Editing a minibinder against dihydrofolate reductase

A tryptophan set in a loop, between a proline and a histidine, was the most distinctive residue of this site on dihydrofolate reductase. An arginine at the start of a helix and a phenylalanine in another loop lay nearby. The binder was a 70-residue miniprotein. All structures and binding outcomes here were computed, and none was measured in an assay.

Target sequence: MTVADSPMDMTPHPPGSEEIVLVAMVSANRVIGDGHDQPWHLREDQQRFRRMTMGHPLLMGRRTWEAIGRPLPGRPAVVLTRDTGWSAEGVTVAHDPVAGLNAARALPGADRIMVIGGGQVYEALLPFATHAEITEVDAESPGETLFPELTGPDWVETGRDDRFAFAFVTYQHTARTRR

Starting binder: GVVFDLTKQEGAAFIKMQPEFAKRLPKIGPVLENKGDTVTVELAEDATPEQIEAARAFIAEVKAYAEANR

In silico complex, binder last:
Amino acid sequence: MTVADSPMDMTPHPPGSEEIVLVAMVSANRVIGDGHDQPWHLREDQQRFRRMTMGHPLLMGRRTWEAIGRPLPGRPAVVLTRDTGWSAEGVTVAHDPVAGLNAARALPGADRIMVIGGGQVYEALLPFATHAEITEVDAESPGETLFPELTGPDWVETGRDDRFAFAFVTYQHTARTRR
Amino acid sequence: GVVFDLTKQEGAAFIKMQPEFAKRLPKIGPVLENKGDTVTVELAEDATPEQIEAARAFIAEVKAYAEANR
């Protein structure tokens, strides 16, 4: 891309114009699934997740991959793990966040890279994230794994779709999405 | 699969109560869906009769909780 008046960005946002999207279901006390199962099963969230992710690479940790248990059609998978001996059929493996993002960029639909968990992966990708698509559930859940806080003045809520007892909320990192 | 219909107040109670019960019955996996004025809870198609009866008991507790907190 050669738009001369686009600002050069010195943030940790990687090169290119792709969106790096954290996708999570988060309880009122910030608990998320631990990579094996989610605290709630909401049909509207499952349908939204499918629509949102279809055609784009998924970036996830090993436990999340194992919880899904199979390749998702139309959504090529990149798995982040420090285990250099781990592999799975149909999966690209990466061993650090930058390698994971680079692998995802080489896959179809990489104008959006969908980061789908778990907690360590959200934490590791937060410095690169341009958006967060959060299902905020109006209840607490027991658990130890928390979604990282979207702190600082650059993280702003840009959309909210209220449902009964939960909401779909879009957050945007304004510095990383300026062009 | 097997479907239970809830009022909105009962659905809110379901949301609050489900994670606590899921620790004990991890294979129940009921799916909640908003349907206008009601909320439905659908069990997995492979739910066993024991799991269906456990879900029925759980739904009864949800309704009692919602009534007590109306």

In the starting model, the binder's first helix lay against the target's Trp40, Pro142, Phe164 and Ala165. Its second strand ran along the target's His41 to Glu44, with binder Leu32 making backbone hydrogen bonds to His41 and Arg43. Each candidate was made from the best design so far, called the parent, and compared with it.

1. The first edit was E33Q, in the binder's second strand, where Glu33 packed against the target's Arg43 and formed a salt bridge with it. Given this edit, the candidate was expected to fall far short of the parent in binding, and it was dropped. No reliable pose emerged. Glutamine has the length of glutamate without its charge, so the attraction to Arg43 probably mattered.

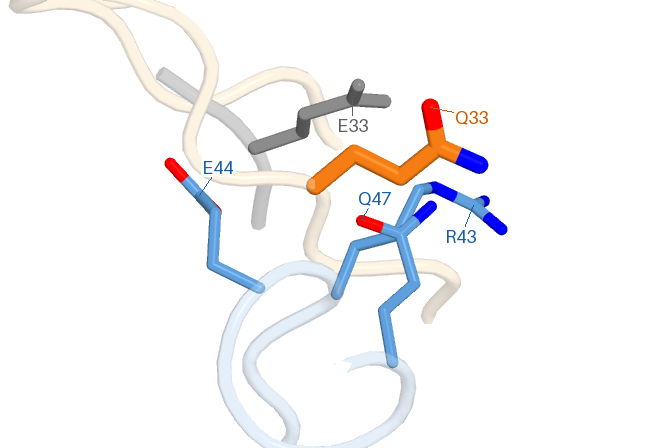
E33Q laid onto the parent's pose near Arg43, Glu44 and Gln47, with the old side chain gray, the new one orange and the target's residues blue. Only one of the repeated predictions is pictured each time, with dashes for its possible hydrogen bonds; a bond that most other predictions lack is treated as absent in the text.

2. V2P changed a loop residue at the binder's N-terminus, where Val2 had no consistent contact with the target. In terms of predicted binding, the edit made the candidate superior, and it became the parent. Pro2 stayed clear of the target too, so contacts did not explain the gain. Proline may have steadied the end of the chain.

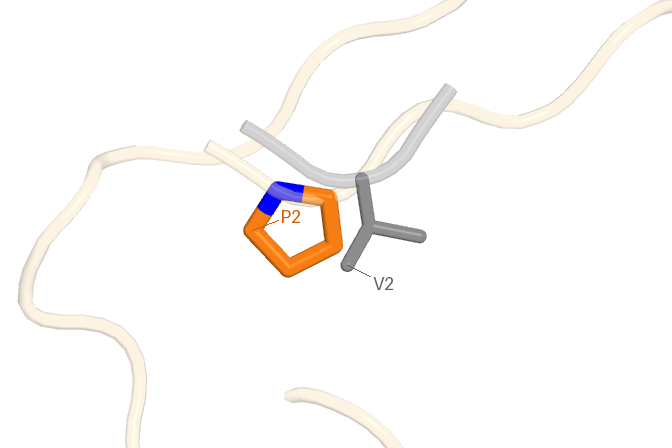
V2P, with no target residue close enough to draw.

3. K16Y fell in the binder's first helix, where Lys16 rested against the target's Ala139. This candidate was predicted to bind far more weakly than the parent and was set aside. It could not be placed on the target with confidence. A rigid aromatic ring may have fitted poorly where a flexible, positive chain had lain, close to the target's acidic Asp138.

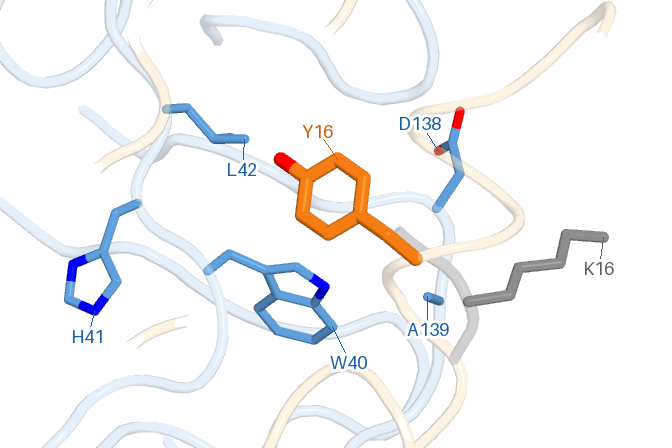
K16Y laid onto the parent's pose, with the target's Trp40, His41, Leu42, Asp138 and Ala139.

4. E33I replaced the binder glutamate that paired with the target's Arg43. Following this edit, modelled binding was much weaker, and the parent stayed. The complex had no trustworthy pose. Isoleucine generally suits a strand, but like glutamine it offers no negative charge, which again pointed to the salt bridge.

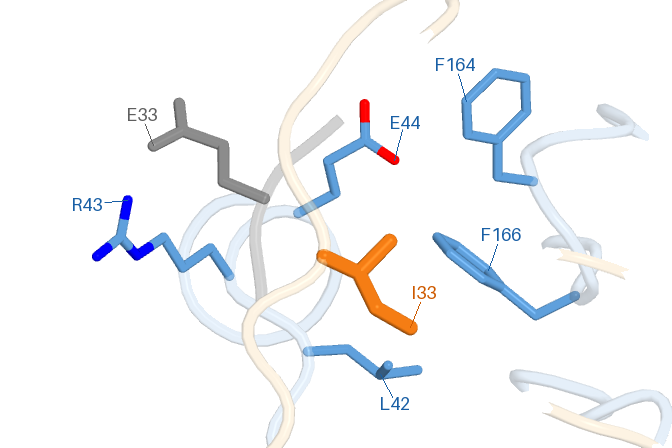
E33I, with the target's Leu42, Arg43, Glu44, Phe164 and Phe166.

5. I15M/P19M altered the binder's first helix. Ile15 packed against the target's Trp40, Phe164 and Ala165 and hydrogen-bonded through its backbone to Trp40, while Pro19 touched Pro39, Trp40, Ser141 and Pro142. The pair was predicted to reduce affinity sharply and was discarded. No dependable pose was found. Long, flexible side chains may have spoiled a compact fit around Trp40, though neither edit could be blamed alone.

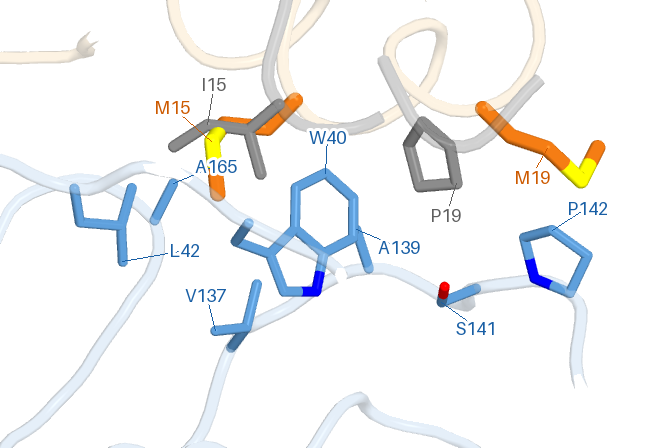
I15M/P19M, with the target's Trp40, Leu42, Val137, Ala139, Ser141, Pro142 and Ala165.

6. G29Q added a side chain in the binder loop before the second strand, where Gly29 only grazed the target's His41. With this edit, the candidate was expected to surpass the parent in binding, and it was carried forward. Gln29 packed against His41, probably covering surface that glycine had left open.

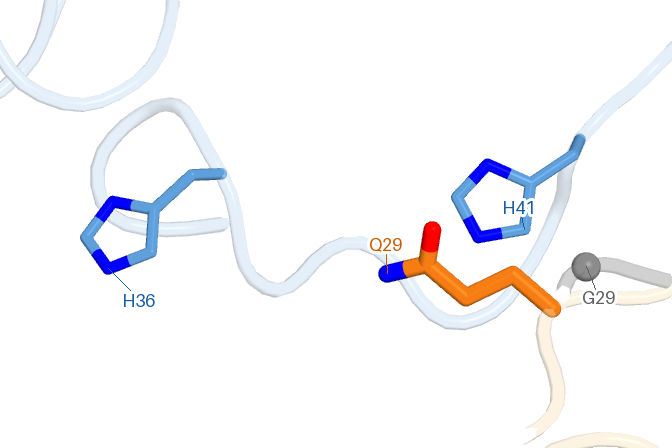
G29Q, with the target's His36 and His41.

7. Q18M/Q29R combined a helix edit with a loop edit. The binder's Gln18 lay against the target's Pro39 and Trp40 and hydrogen-bonded to the Pro39 backbone, while Gln29 leaned on His41. For predicted binding, the pair made the candidate superior to the parent, and both edits were kept. Met18 gave up the hydrogen bond but retained the packing, and Arg29 added a hydrogen bond to His41. The binder's Lys8 also gained contact with Phe164, and its Ala22 with Pro39. Methionine plausibly suited the nonpolar rings and arginine the polar histidine, but their contributions could not be separated.

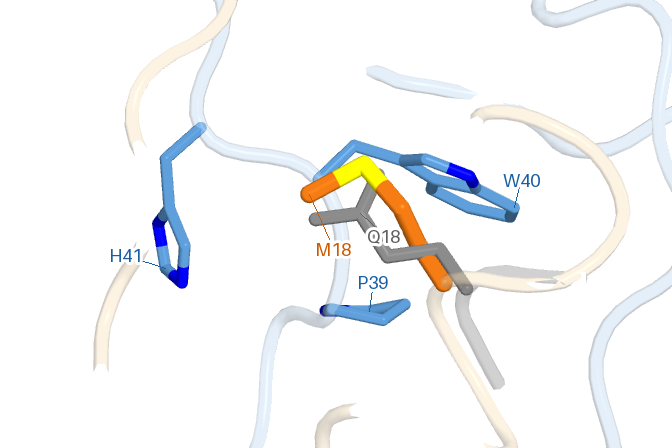
Q18M, with the target's Pro39, Trp40 and His41.

8. N34S shortened a residue in the binder's second strand, where Asn34 touched the target's Phe164. The candidate was predicted to bind more weakly than the parent and was not kept. Ser34 still touched Phe164 and hydrogen-bonded to Glu44 through both backbone and side chain, while the binder's Pro30 gained a backbone bond to His41. In the helix, however, Ile15 lost its bond to Trp40 and its contact with Ala165, and Lys16 left Ala139. The new bonds seemed to come at the cost of the helix's seating.

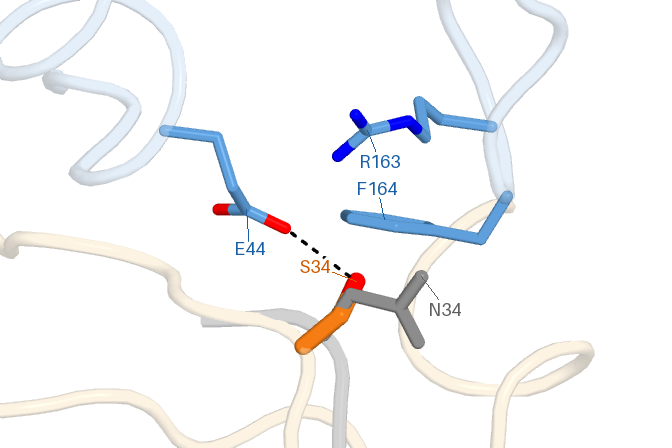
N34S, with the target's Glu44, Arg163 and Phe164.

9. E33D took one methylene from the binder glutamate that was salt-bridged to the target's Arg43. After this edit, computed binding was far weaker, so Glu33 stayed. Asp33 retained both the packing and the salt bridge, but the binder's Pro30 moved onto Trp40 and His41. Meanwhile Ile15 lost its bond to Trp40, Lys16 left Ala139 and Pro19 left Pro39. Charge alone was apparently insufficient, and the shorter side chain may have reached Arg43 only by shifting the binder.

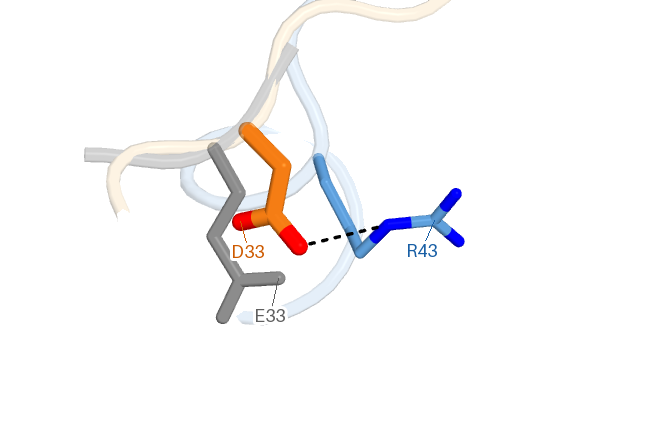
E33D, with the target's Arg43.

10. R29F put an aromatic ring in the binder's loop, where Arg29 packed against and hydrogen-bonded to the target's His41. The edit was predicted to lower affinity greatly and was rejected. Phe29 lay against Gln38 and Pro39 instead of His41. The binder's Pro30 bonded to His41, Ile15 lost its bond to Trp40, and Pro19 came off Pro39 and Trp40. Since glutamine had also been favorable here, a long, flexible, polar side chain probably fitted best.

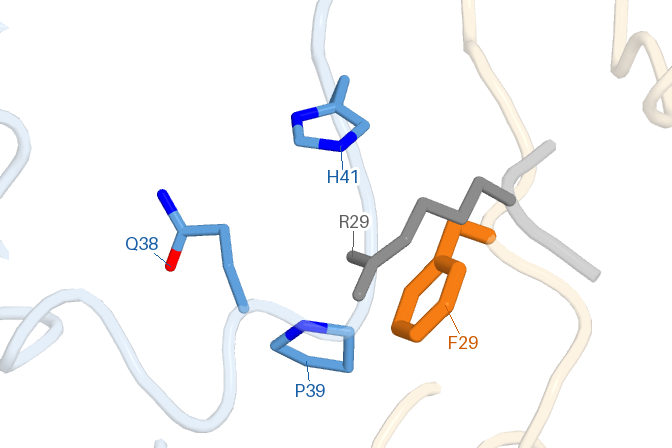
R29F, with the target's Gln38, Pro39 and His41.

11. I15L moved the branch point of the binder side chain that packed against the target's Trp40, Phe164 and Ala165. With leucine there, the candidate was expected to fall short of the parent in binding, and Ile15 was retained. Leu15 kept the same partners and the backbone bond to Trp40, but the binder's Pro19 lost Trp40 and its Ala22 lost Pro39. The change of shape may have nudged the rest of the helix away.

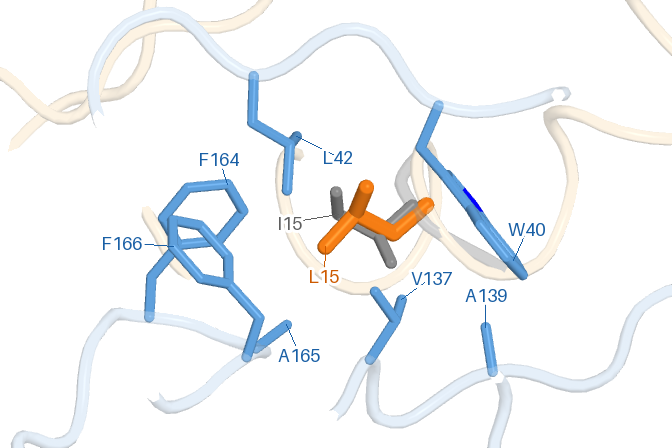
I15L, with the target's Trp40, Leu42, Val137, Ala139, Phe164, Ala165 and Phe166.

12. M18V shortened the binder residue that spanned the target's Pro39 and Trp40. In modelled binding, this made the candidate far inferior to the parent, and it was dropped. Val18 reached Trp40 but not Pro39. As with N34S and E33D, the binder's Pro30 bonded to His41, Ile15 lost its bond to Trp40 and Lys16 left Ala139. Being nonpolar was apparently not enough: valine is short, and its branching also suits a helix poorly.

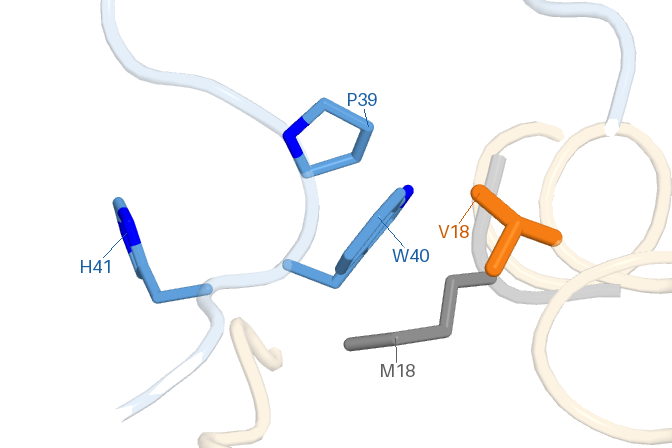
M18V, with the target's Pro39, Trp40 and His41.

13. P19M/R29H replaced the binder's Pro19, which touched the target's Pro39, Trp40 and Pro142, and its Arg29, which bonded to His41. The candidate was predicted to show weaker binding, and the parent stood. Met19 reached Ser27, Trp40, Val137 and Ala139, while His29 only brushed Gln38, Pro39 and His41. The binder's Pro30 again bonded to His41, as Ile15 lost its bond to Trp40 and Lys16 lost one to the Asp138 backbone. Either edit, or both, could have unsettled the helix.

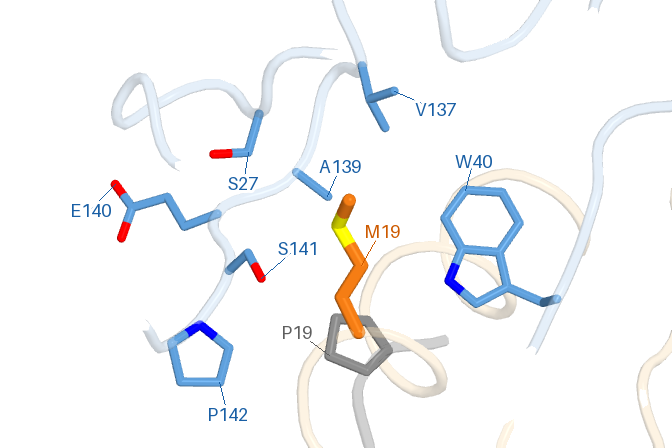
P19M, with the target's Ser27, Trp40, Val137, Ala139, Glu140, Ser141 and Pro142.

14. L25W enlarged a residue in the loop after the binder's first helix, where Leu25 had no lasting contact with the target. Following this edit, the binder was predicted to bind more strongly, and it became the parent. Trp25 made no lasting contact either, but the binder's Ile15 now also reached the target's Phe166. The effect was presumably indirect, perhaps through packing within the binder.

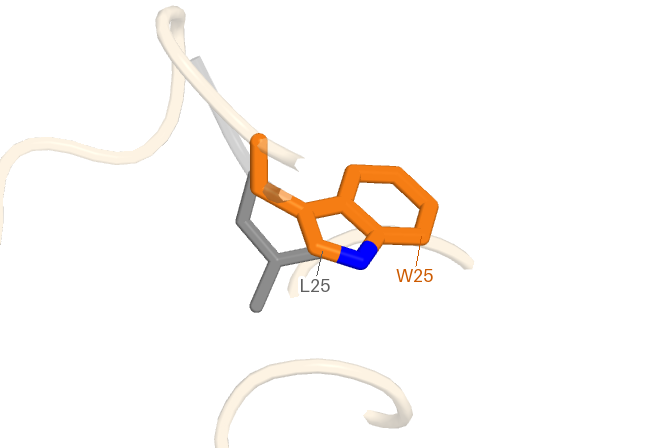
L25W, with no target residue near enough to show.

15. P19V exchanged the binder proline that sat against the target's Pro39 and Trp40. The edit was predicted to reduce affinity severely and was not adopted. No convincing pose was obtained. Valine is close to proline in size, so the ring's shape or its constraint on the backbone probably mattered, consistent with both candidates that carried Met19.

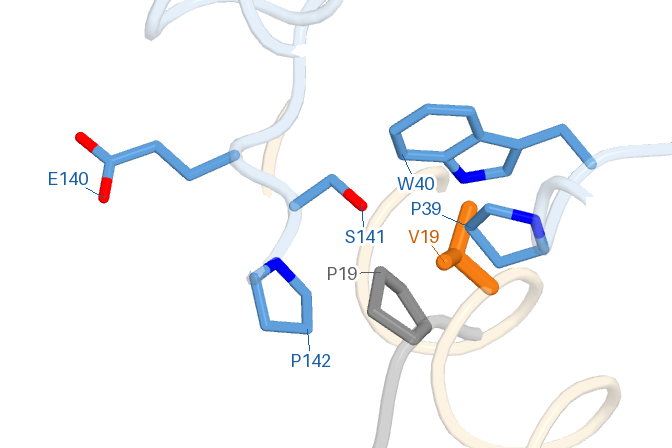
P19V laid onto the parent's pose, with the target's Pro39, Trp40, Glu140, Ser141 and Pro142.

The best design was candidate 14, which differed from the start by V2P/Q18M/L25W/G29R. It was predicted to bind far better than the starting binder, with a confidently modelled interface.

Final binder: GPVFDLTKQEGAAFIKMMPEFAKRWPKIRPVLENKGDTVTVELAEDATPEQIEAARAFIAEVKAYAEANR

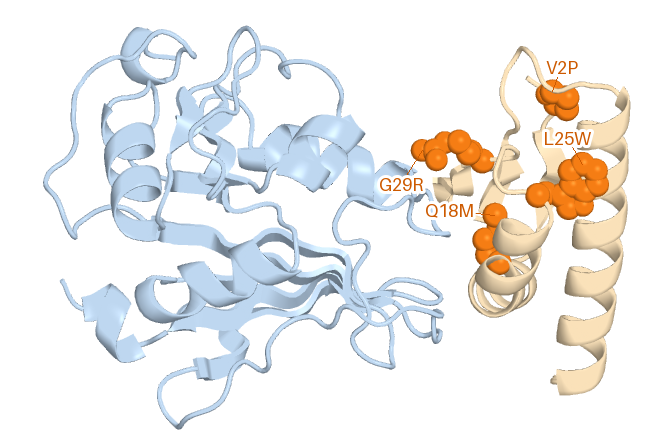
The final complex, with the target pale blue, the binder pale orange and the side chains that differ from the start as orange spheres.

Against this target, the predictions favored a helix fitted closely around Trp40. On the binder, that meant isoleucine at 15 against the target's Trp40 and Phe164 to Phe166, with a long nonpolar methionine at 18 and proline at 19 against Pro39 and Trp40. Flexible Lys16 touched Ala139 and bonded to the Asp138 backbone. Beside the helix, binder Leu32 kept its backbone bonds to His41 and Arg43. Position 33 favored glutamate, apparently for both charge and reach, although the final model showed it only packing against Arg43. Position 29 favored a long polar side chain, and the final Arg29 lay on His41 with a salt bridge to Asp37. Away from the interface, Pro2 and Trp25 helped for reasons that remained uncertain.

The predictions disfavored aromatics at binder positions 16 and 29, shorter side chains at 18, 33 and 34, loss of charge at 33, and even similar-sized replacements at 15 and 19. They also argued against accepting new contacts at the helix's expense: every candidate that traded the binder's Ile15 bond to Trp40 for a Pro30 bond to His41 was predicted to bind more weakly.